User: The target is mitochondrial glutaredoxin-2 from Biomphalaria.

Target sequence: MDNCIDIFPDELRAMGDYDKEASAPPVSKEHEFVDNLVKNNRVVVFSKSQCPHCDDSKTLLSNMGVNYKAVELDQLQEGSQVQNFLGQITNARTVPRIFIDGQCVGGNSDLKTLNSTGVLKELLKDMN

Starting nanobody, numbered sequentially: EVQLVESGGGLVQAGGSLRLSCVASGITLSRLITAWYRQPPGNERDWVATIFGSKTYYADSVKGRFTVSRDNAKNTLYLQMNSLEPEDTATYYCWDFKYNIWGQGTLVTVSS

Computed backbone of the complex, before any changes:
Amino acid sequence: MDNCIDIFPDELRAMGDYDKEASAPPVSKEHEFVDNLVKNNRVVVFSKSQCPHCDDSKTLLSNMGVNYKAVELDQLQEGSQVQNFLGQITNARTVPRIFIDGQCVGGNSDLKTLNSTGVLKELLKDMN
Amino acid sequence: EVQLVESGGGLVQAGGSLRLSCVASGITLSRLITAWYRQPPGNERDWVATIFGSKTYYADSVKGRFTVSRDNAKNTLYLQMNSLEPEDTATYYCWDFKYNIWGQGTLVTVSS
């Protein structure tokens, strides 16, 4: 359905009226958590443990032999805060929230679109 | 109305160059993912190149010869094709992830 807004880490920092005085706003605990995950893993699936669409996404990635990092928000102490942060930066709070190479590609339907066109395979063929 | 329109195709000698353009109207091209595909005569549509954020990806057969780029101000995706070979003969299509739409294609013919 609705996929992520066009948010990239560099473009997020370059958006609009941000102060050019080189003073960055403080990053939240949730921001740092998400940033570390997507920086250290080529594919991250923010998920919940009882979620059929999340299972579909994980199965699709597994069938491709992709090593993905799953983060079960319902099993994290700060899971709801992480989910709220994801909602702020991706314009959707729903799971799955899927990141590839540090960029949100959306949810299960978006992943399926990337797969059906062949783009997903090509983005990830060098994965190891 | 939403559409993608490719242009810049034509007949070119092997070793030559062409630059294809894909202009979007009625939408803003996705800053996340846009791509070029090609369909050789009598064959299936093959992936050529993708822009994904600030990263570019290429099929092995075109790597080093083709360059994909995007001009957000002109709402246009480009494919610079150098050192063209007869096997590059195909109809070239652009694709936009955000709207999951295709253009109608532009024919490239590379003669030996």
């Amino acid at each position: 359905m609705d996929n992520c807004i066009d948010i990239f880490p560099d473009e997020l920092r370059a958006m609009g009226d941000y102060d050019k005085e080189a003073s960055a706003p403080p990053v939240s605990k949730e921001h740092e958590f998400v940033d570390n995950l997507v920086k250290n893993n080529r594919v991250v699936v923010f998920s919940k443990s009882q979620c059929p669409h999340c299972d579909d996404s994980k199965t699709l990635l597994s069938n491709m032999g992709v090593n993905y990092k799953a983060v079960e928000l319902d099993q994290l102490q700060e899971g709801s805060q992480v989910q709220n942060f994801l909602g702020q930066i991706t314009n959707a709070r729903t799971v799955p929230r899927i990141f590839i190479d540090g960029q949100c590609v959306g949810g299960n339907s978006d992943l399926k679109t990337l797969n059906s066109t062949g783009v997903l395979k090509e983005l990830l063929k060098d994965m190891n | 109305e939403v559409q993608l329109v490719e242009s810049g195709g034509g007949l070119v000698q092997a070793g030559g160059s062409l630059r294809l353009s894909c202009v979007a109207s009625g939408i803003t091209l996705s800053r996340l993912i846009t791509a070029w595909y090609r369909q050789p005569p009598g064959n299936e549509r093959d992936w050529v190149a993708t822009i994904f954020g600030s990263k570019t990806y290429y099929a092995d057969s075109v790597k080093g010869r083709f360059t994909v780029s995007r001009d957000n101000a002109k709402n246009t995706l480009y494919l610079q094709m150098n050192s063209l070979e007869p096997e590059d003969t195909a109809t070239y299509y652009c694709w936009d992830f955000k709207y999951n739409i295709w253009g109608q294609g532009t024919l490239v013919t590379v003669s030996s």

All structures and binding effects here are computed predictions, not measurements.

Characterise the binding outcome of the nanobody mutations L32F, K55N and Y57I.

Model: Predicted binding is severely impaired, so the starting design stays. In that design, L32 in CDR1 packs against target Q103 and V105. In CDR2, Y57 hydrogen-bonds to target D101 and touches L123, while K55 grazes D101. The variant has no reliable pose. Isoleucine cannot make tyrosine's hydrogen bond and phenylalanine may crowd the target's strands, but the effects cannot be separated.

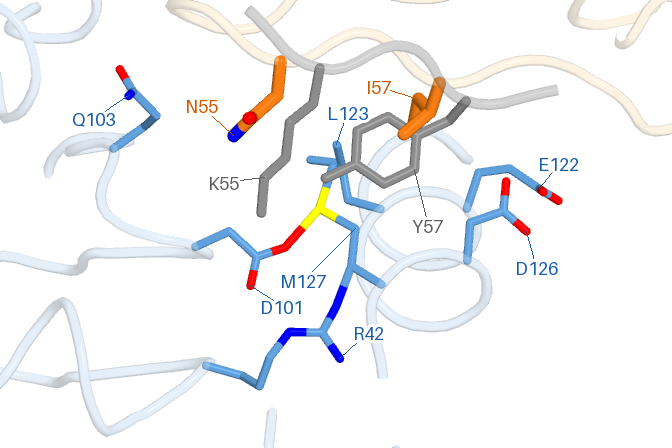
Y57I and K55N near target D101, E122 and L123, with old side chains gray, new ones orange and target residues blue. These views use one predicted model apiece and draw its polar contacts as dashes; the text counts only contacts that most of the models share.

User: Rate F52H, Y58Q and N100Y as positive, negative or null for affinity.

Model: Strongly negative, as predicted, and the variant fails to dock convincingly. F52 in CDR2 lies against target I100, Q103, V105 and L123, a mostly hydrophobic patch that probably suits polar histidine less well. Binder Y58 only brushes target K125, and N100 in CDR3 rests on target T113.

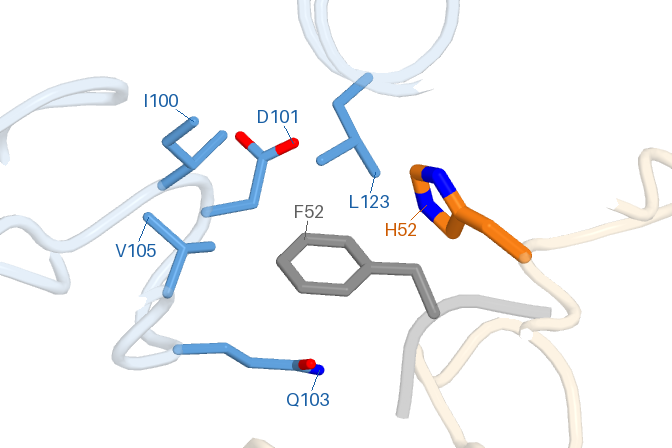
F52H beside target I100, Q103, V105 and L123.

User: Does the S30D, G53M, K98R variant represent an improvement in binding?

Model: Yes, a predicted improvement, and it becomes the best design so far. In CDR2, M53 packs on target Q103, which glycine scarcely reached. In CDR3, R98 packs on target M1, whereas lysine only grazed N3. D30 in CDR1 has no steady contact. Binder F52 trades target V105 for D101, and binder D60 loses its salt bridge to target K125. The added packing may outweigh that loss.

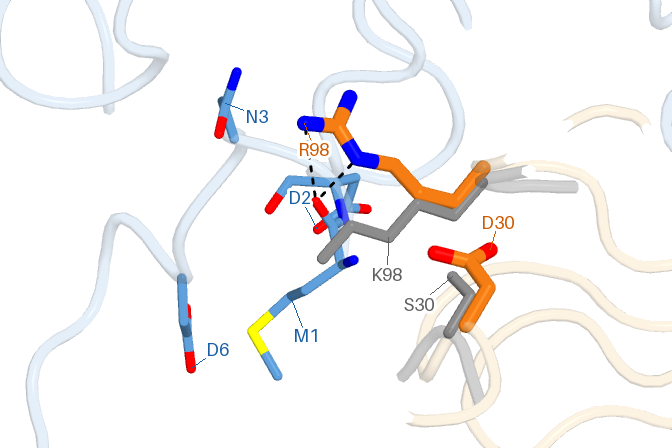
K98R and S30D near target M1, N3 and D6.

User: Give me a call on F52I, F97Y and R98D: keep, cut or indifferent?

Model: Cut; modelled binding worsens sharply, with no dependable pose. Position 52 loses its aromatic ring, and position 98 reverses charge. F97 in CDR3 packs on the target helix at D110, T113 and L114, where an added hydroxyl may be hard to accommodate.

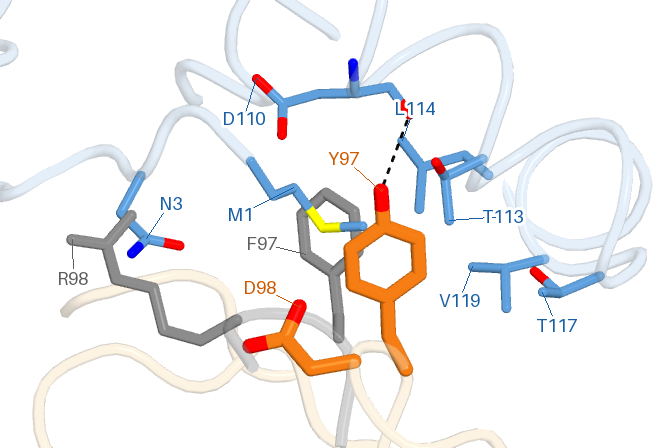
F97Y and R98D with target M1, D110, T113 and L114.

User: What is the binding outcome of T28I, M53G and Y99E?

Model: Improved binding is predicted, making this the best design so far. None of the new residues touches the target steadily, and M53's packing on target Q103 disappears. Binder F52 shifts back from target D101 to V105, while framework Y37 loses its packing on target T117. The contacts do not explain the gain, though methionine at 53 appears dispensable.

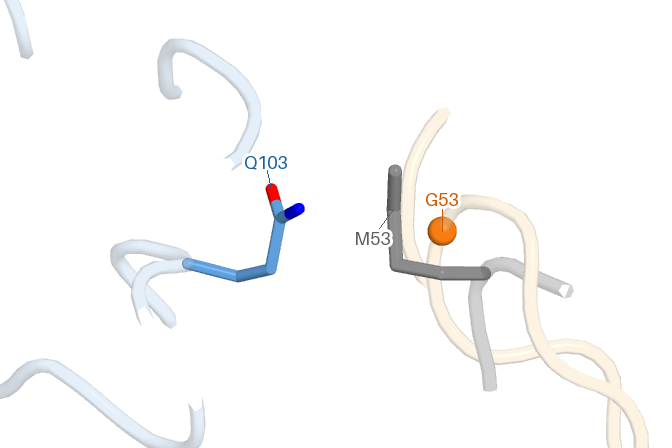
M53G beside target Q103.

User: Are D30S, S54T and T56L positive, negative or null for affinity?

Model: Strongly negative in the prediction, so they are dropped. These CDR1 and CDR2 positions have no steady target contact before or after, and T54 merely brushes target Q103. The contacts leave the decline unexplained.

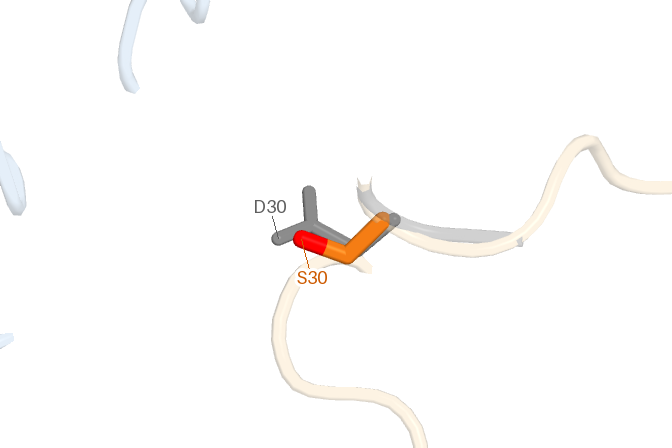
D30S, with the old binder laid onto the new pose and no target residue close enough to draw.

User: Do I33L, F97P and R98S improve binding?

Model: No, they bring a large predicted regression and no trustworthy pose. I33 in CDR1 and F97 both pack on target L114, with F97 also covering V105, D110 and T113. Proline removes that ring and constrains CDR3, while serine is probably too short for R98's current hydrogen bond to target N3.

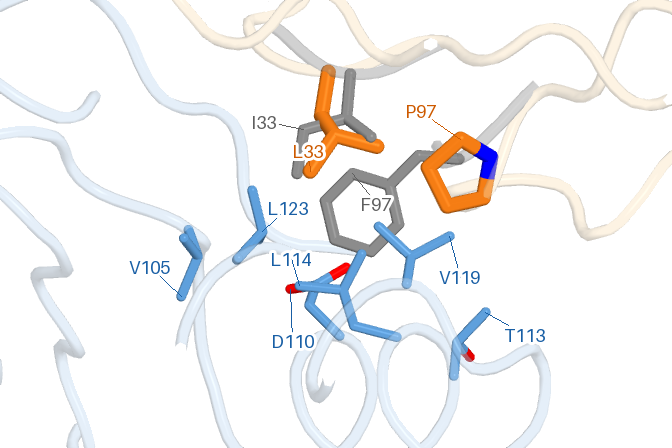
F97P and I33L near target V105, D110, T113 and L114.

User: Keep, cut or indifferent on D30Y, L32M and R98Q?

Model: Cut; computed binding falls steeply and the pose becomes uncertain. D30 had no steady contact to lose. Methionine may fit target Q103 and V105 less snugly than leucine, and glutamine lacks the reach and charge of the arginine that bonded to target N3.

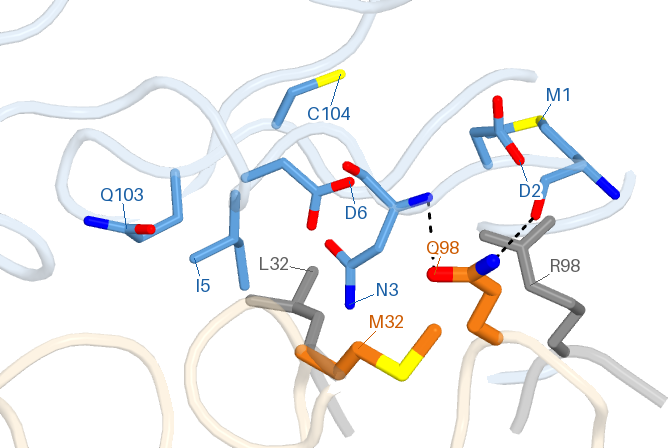
R98Q and L32M near target N3, Q103 and C104.

User: Characterise binding with D30R, K55E and R98Y.

Model: Badly impaired, by prediction, without a settled pose. K55E puts a negative charge near target D101, which could repel it. R98Y replaces the residue bonding to target N3, and D30R reverses a charge with no steady partner. Any of them could contribute.

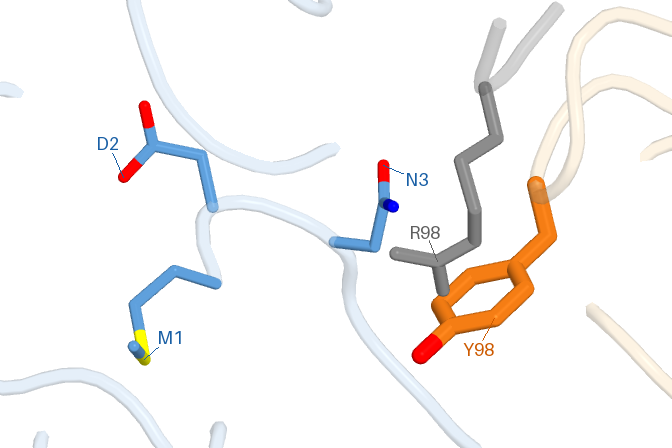
R98Y near target M1, D2 and N3.

User: How do Y57D, F97Y and N100Q rate for affinity?

Model: Very negative, the model suggests, and docking is unreliable. Aspartate is a poor substitute for Y57's ring against hydrophobic target L123, and N100Q lengthens a side chain resting on target T113. F97Y again accompanies a lost pose, hinting that its hydroxyl is unwelcome.

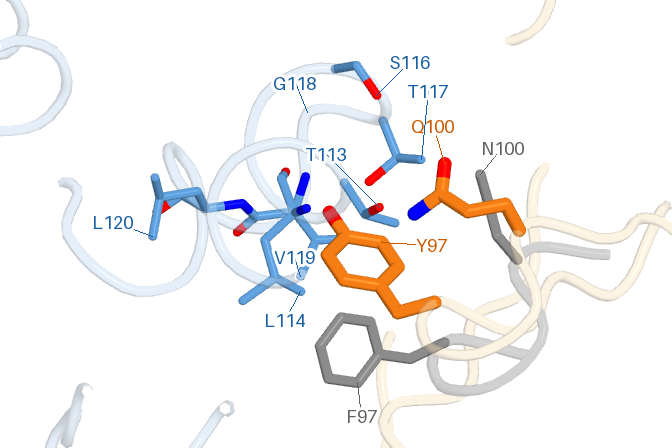
F97Y and N100Q near target T113, L114 and T117, with the variant laid onto the earlier design's pose.

User: Is the I28L, D30H, K55R variant an improvement?

Model: No, it is a major predicted regression. Positions 28 and 30 still make no steady contact. R55 packs on target D101 and forms a salt bridge with it, but also approaches positively charged target R42. Binder L32 loses its packing on target V105. Repulsion and lost packing may cost more than the bridge provides.

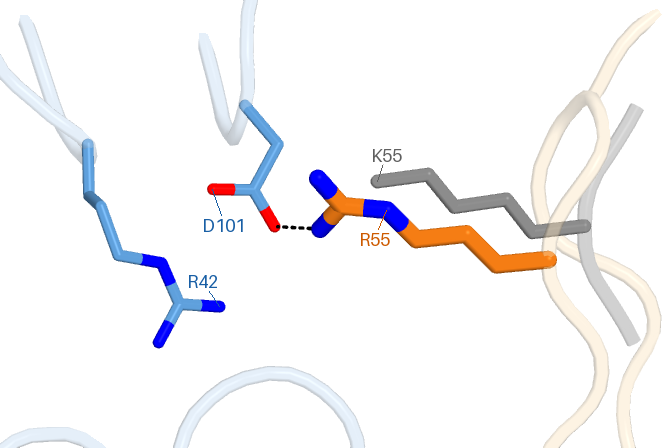
K55R with target R42 and D101.

User: What is your call on T50I, G53A and T56L?

Model: Keep; predicted binding improves, and this becomes the best design so far. In CDR2, I50 packs on target V119 and E122, where threonine barely reached V119, and A53 packs on target Q103. Binder Y37 regains packing on target T117 and Y57 gains E122, although F52 loses V105. Added nonpolar contact plausibly drives the gain. L56 has no steady contact, and its presence here suggests it was not solely responsible for the decline in round 6.

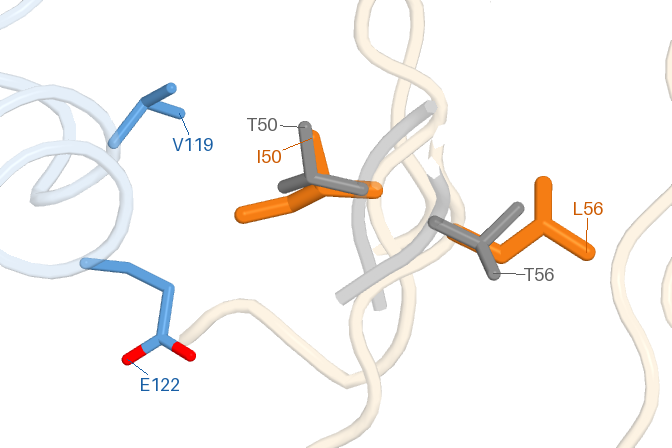
T50I and T56L, with target V119 and E122.

User: Describe the binding outcome of A53T, Y57W and R98W.

Model: Binding is expected to be much weaker. T53 still packs on target Q103, and W57 keeps target E122 and L123 while adding a hydrogen bond to E122's backbone. However, R98 in the best design so far hydrogen-bonds to the backbone of target V105 and forms a salt bridge with D110. Tryptophan only packs on V105, so losing those polar links is a likely cost.

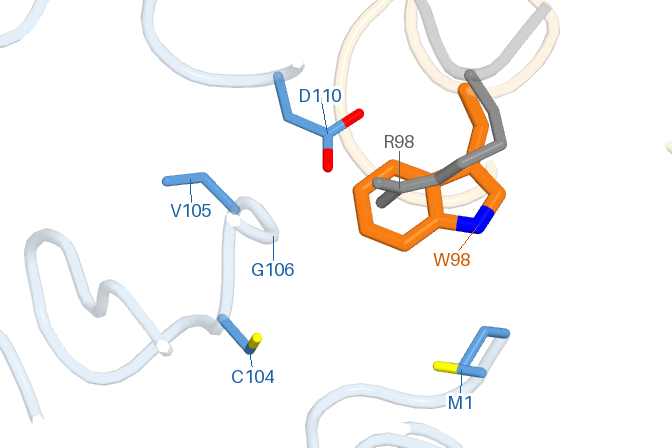
R98W near target V105, G106 and D110.

User: Positive, negative or null for R31K, I50T and N100D?

Model: Negative, most likely. Position 31 has no steady contact either way, and D100 keeps the packing on target T113. T50 gives up isoleucine's packing on target V119 and E122. Binder Y57 also loses E122, and R98 loses its bond to target V105. This supports isoleucine at 50 without isolating its effect.

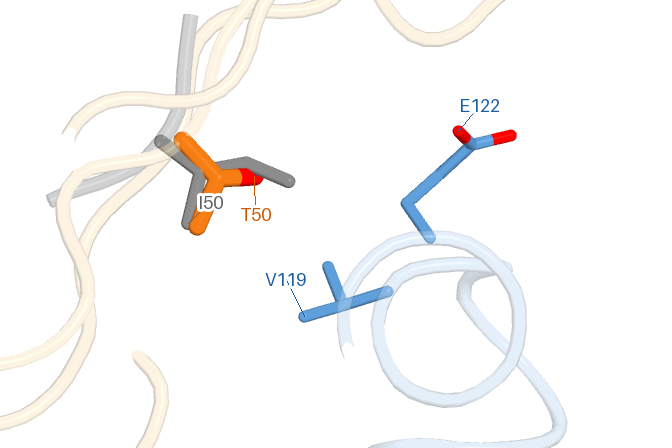
I50T beside target V119 and E122.

User: Do A53T, K55P and Y57R make a better binder?

Model: No, the prediction is a regression. R57 keeps the packing on target E122 and L123 and bonds to E122's backbone. But proline removes the salt bridge K55 now makes with target D101, T53 only skims target Q103, and R98 loses its links to target V105 and D110. Those losses probably outweigh the new bond.

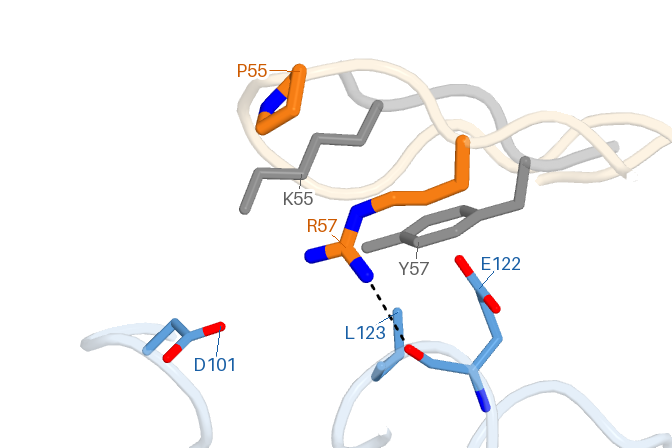
Y57R and K55P near target D101, E122 and L123.

User: Keep, cut or indifferent on F52V, K55Y and W95N?

Model: Cut; predicted binding drops heavily and no credible pose remains. Valine offers less surface than F52 to target I100, Q103 and L123, and tyrosine lacks K55's charge for target D101. Asparagine replaces the large CDR3 ring that covers target T117 and V119.

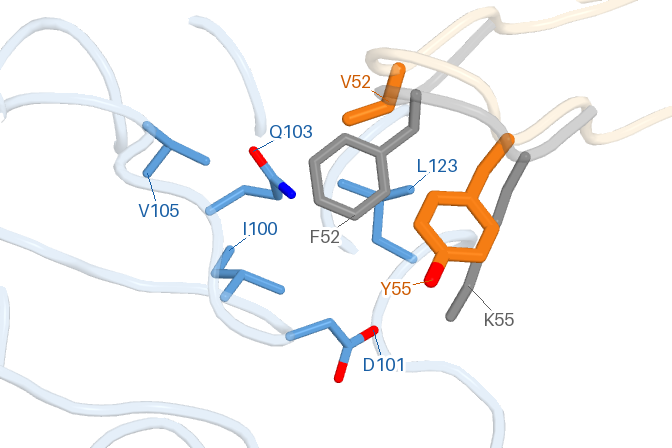
K55Y and F52V near target I100, D101, Q103 and L123, with the variant laid onto the earlier design's pose.

User: Which design is best overall, and what does this target want?

Model: The round 12 design, carrying T28I, S30D, T50I, G53A, T56L, K98R and Y99E. It has a confidently modelled interface and is predicted to bind far better than the start.

Final sequence: EVQLVESGGGLVQAGGSLRLSCVASGIILDRLITAWYRQPPGNERDWVAIIFASKLYYADSVKGRFTVSRDNAKNTLYLQMNSLEPEDTATYYCWDFRENIWGQGTLVTVSS

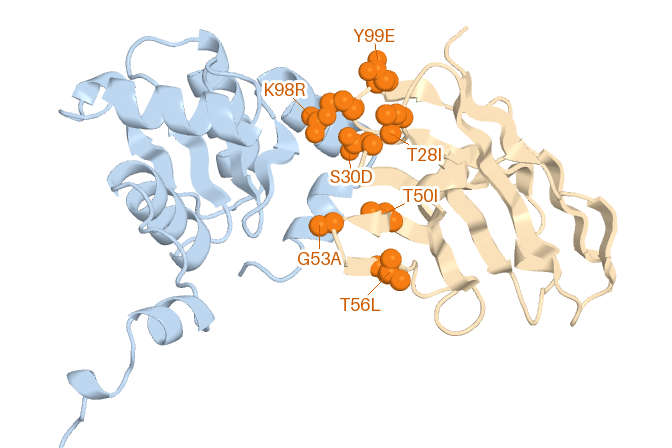
The whole final complex, with the target pale blue, the binder pale orange and side chains that differ from the start as orange spheres.

The predictions favor aromatic and aliphatic side chains over the target's helices and strands. On the binder, that means F52 against target I100, Q103 and L123; F97 against V105, D110, T113 and L114; W95 against T117 and V119; and Y57 against E122 and L123. Binder L32, I33 and I50 add nonpolar packing, and a small A53 suffices beside target Q103.

They also favor positive charges facing the target's aspartates: binder R98 for D110, and K55 for D101, where arginine comes close to target R42.

They disfavor variants that shrink the central rings, make them more polar or replace R98, and extra hydrogen bonds do not rescue variants that lose established contacts. Because mutations always came in groups, each of these preferences is an inference.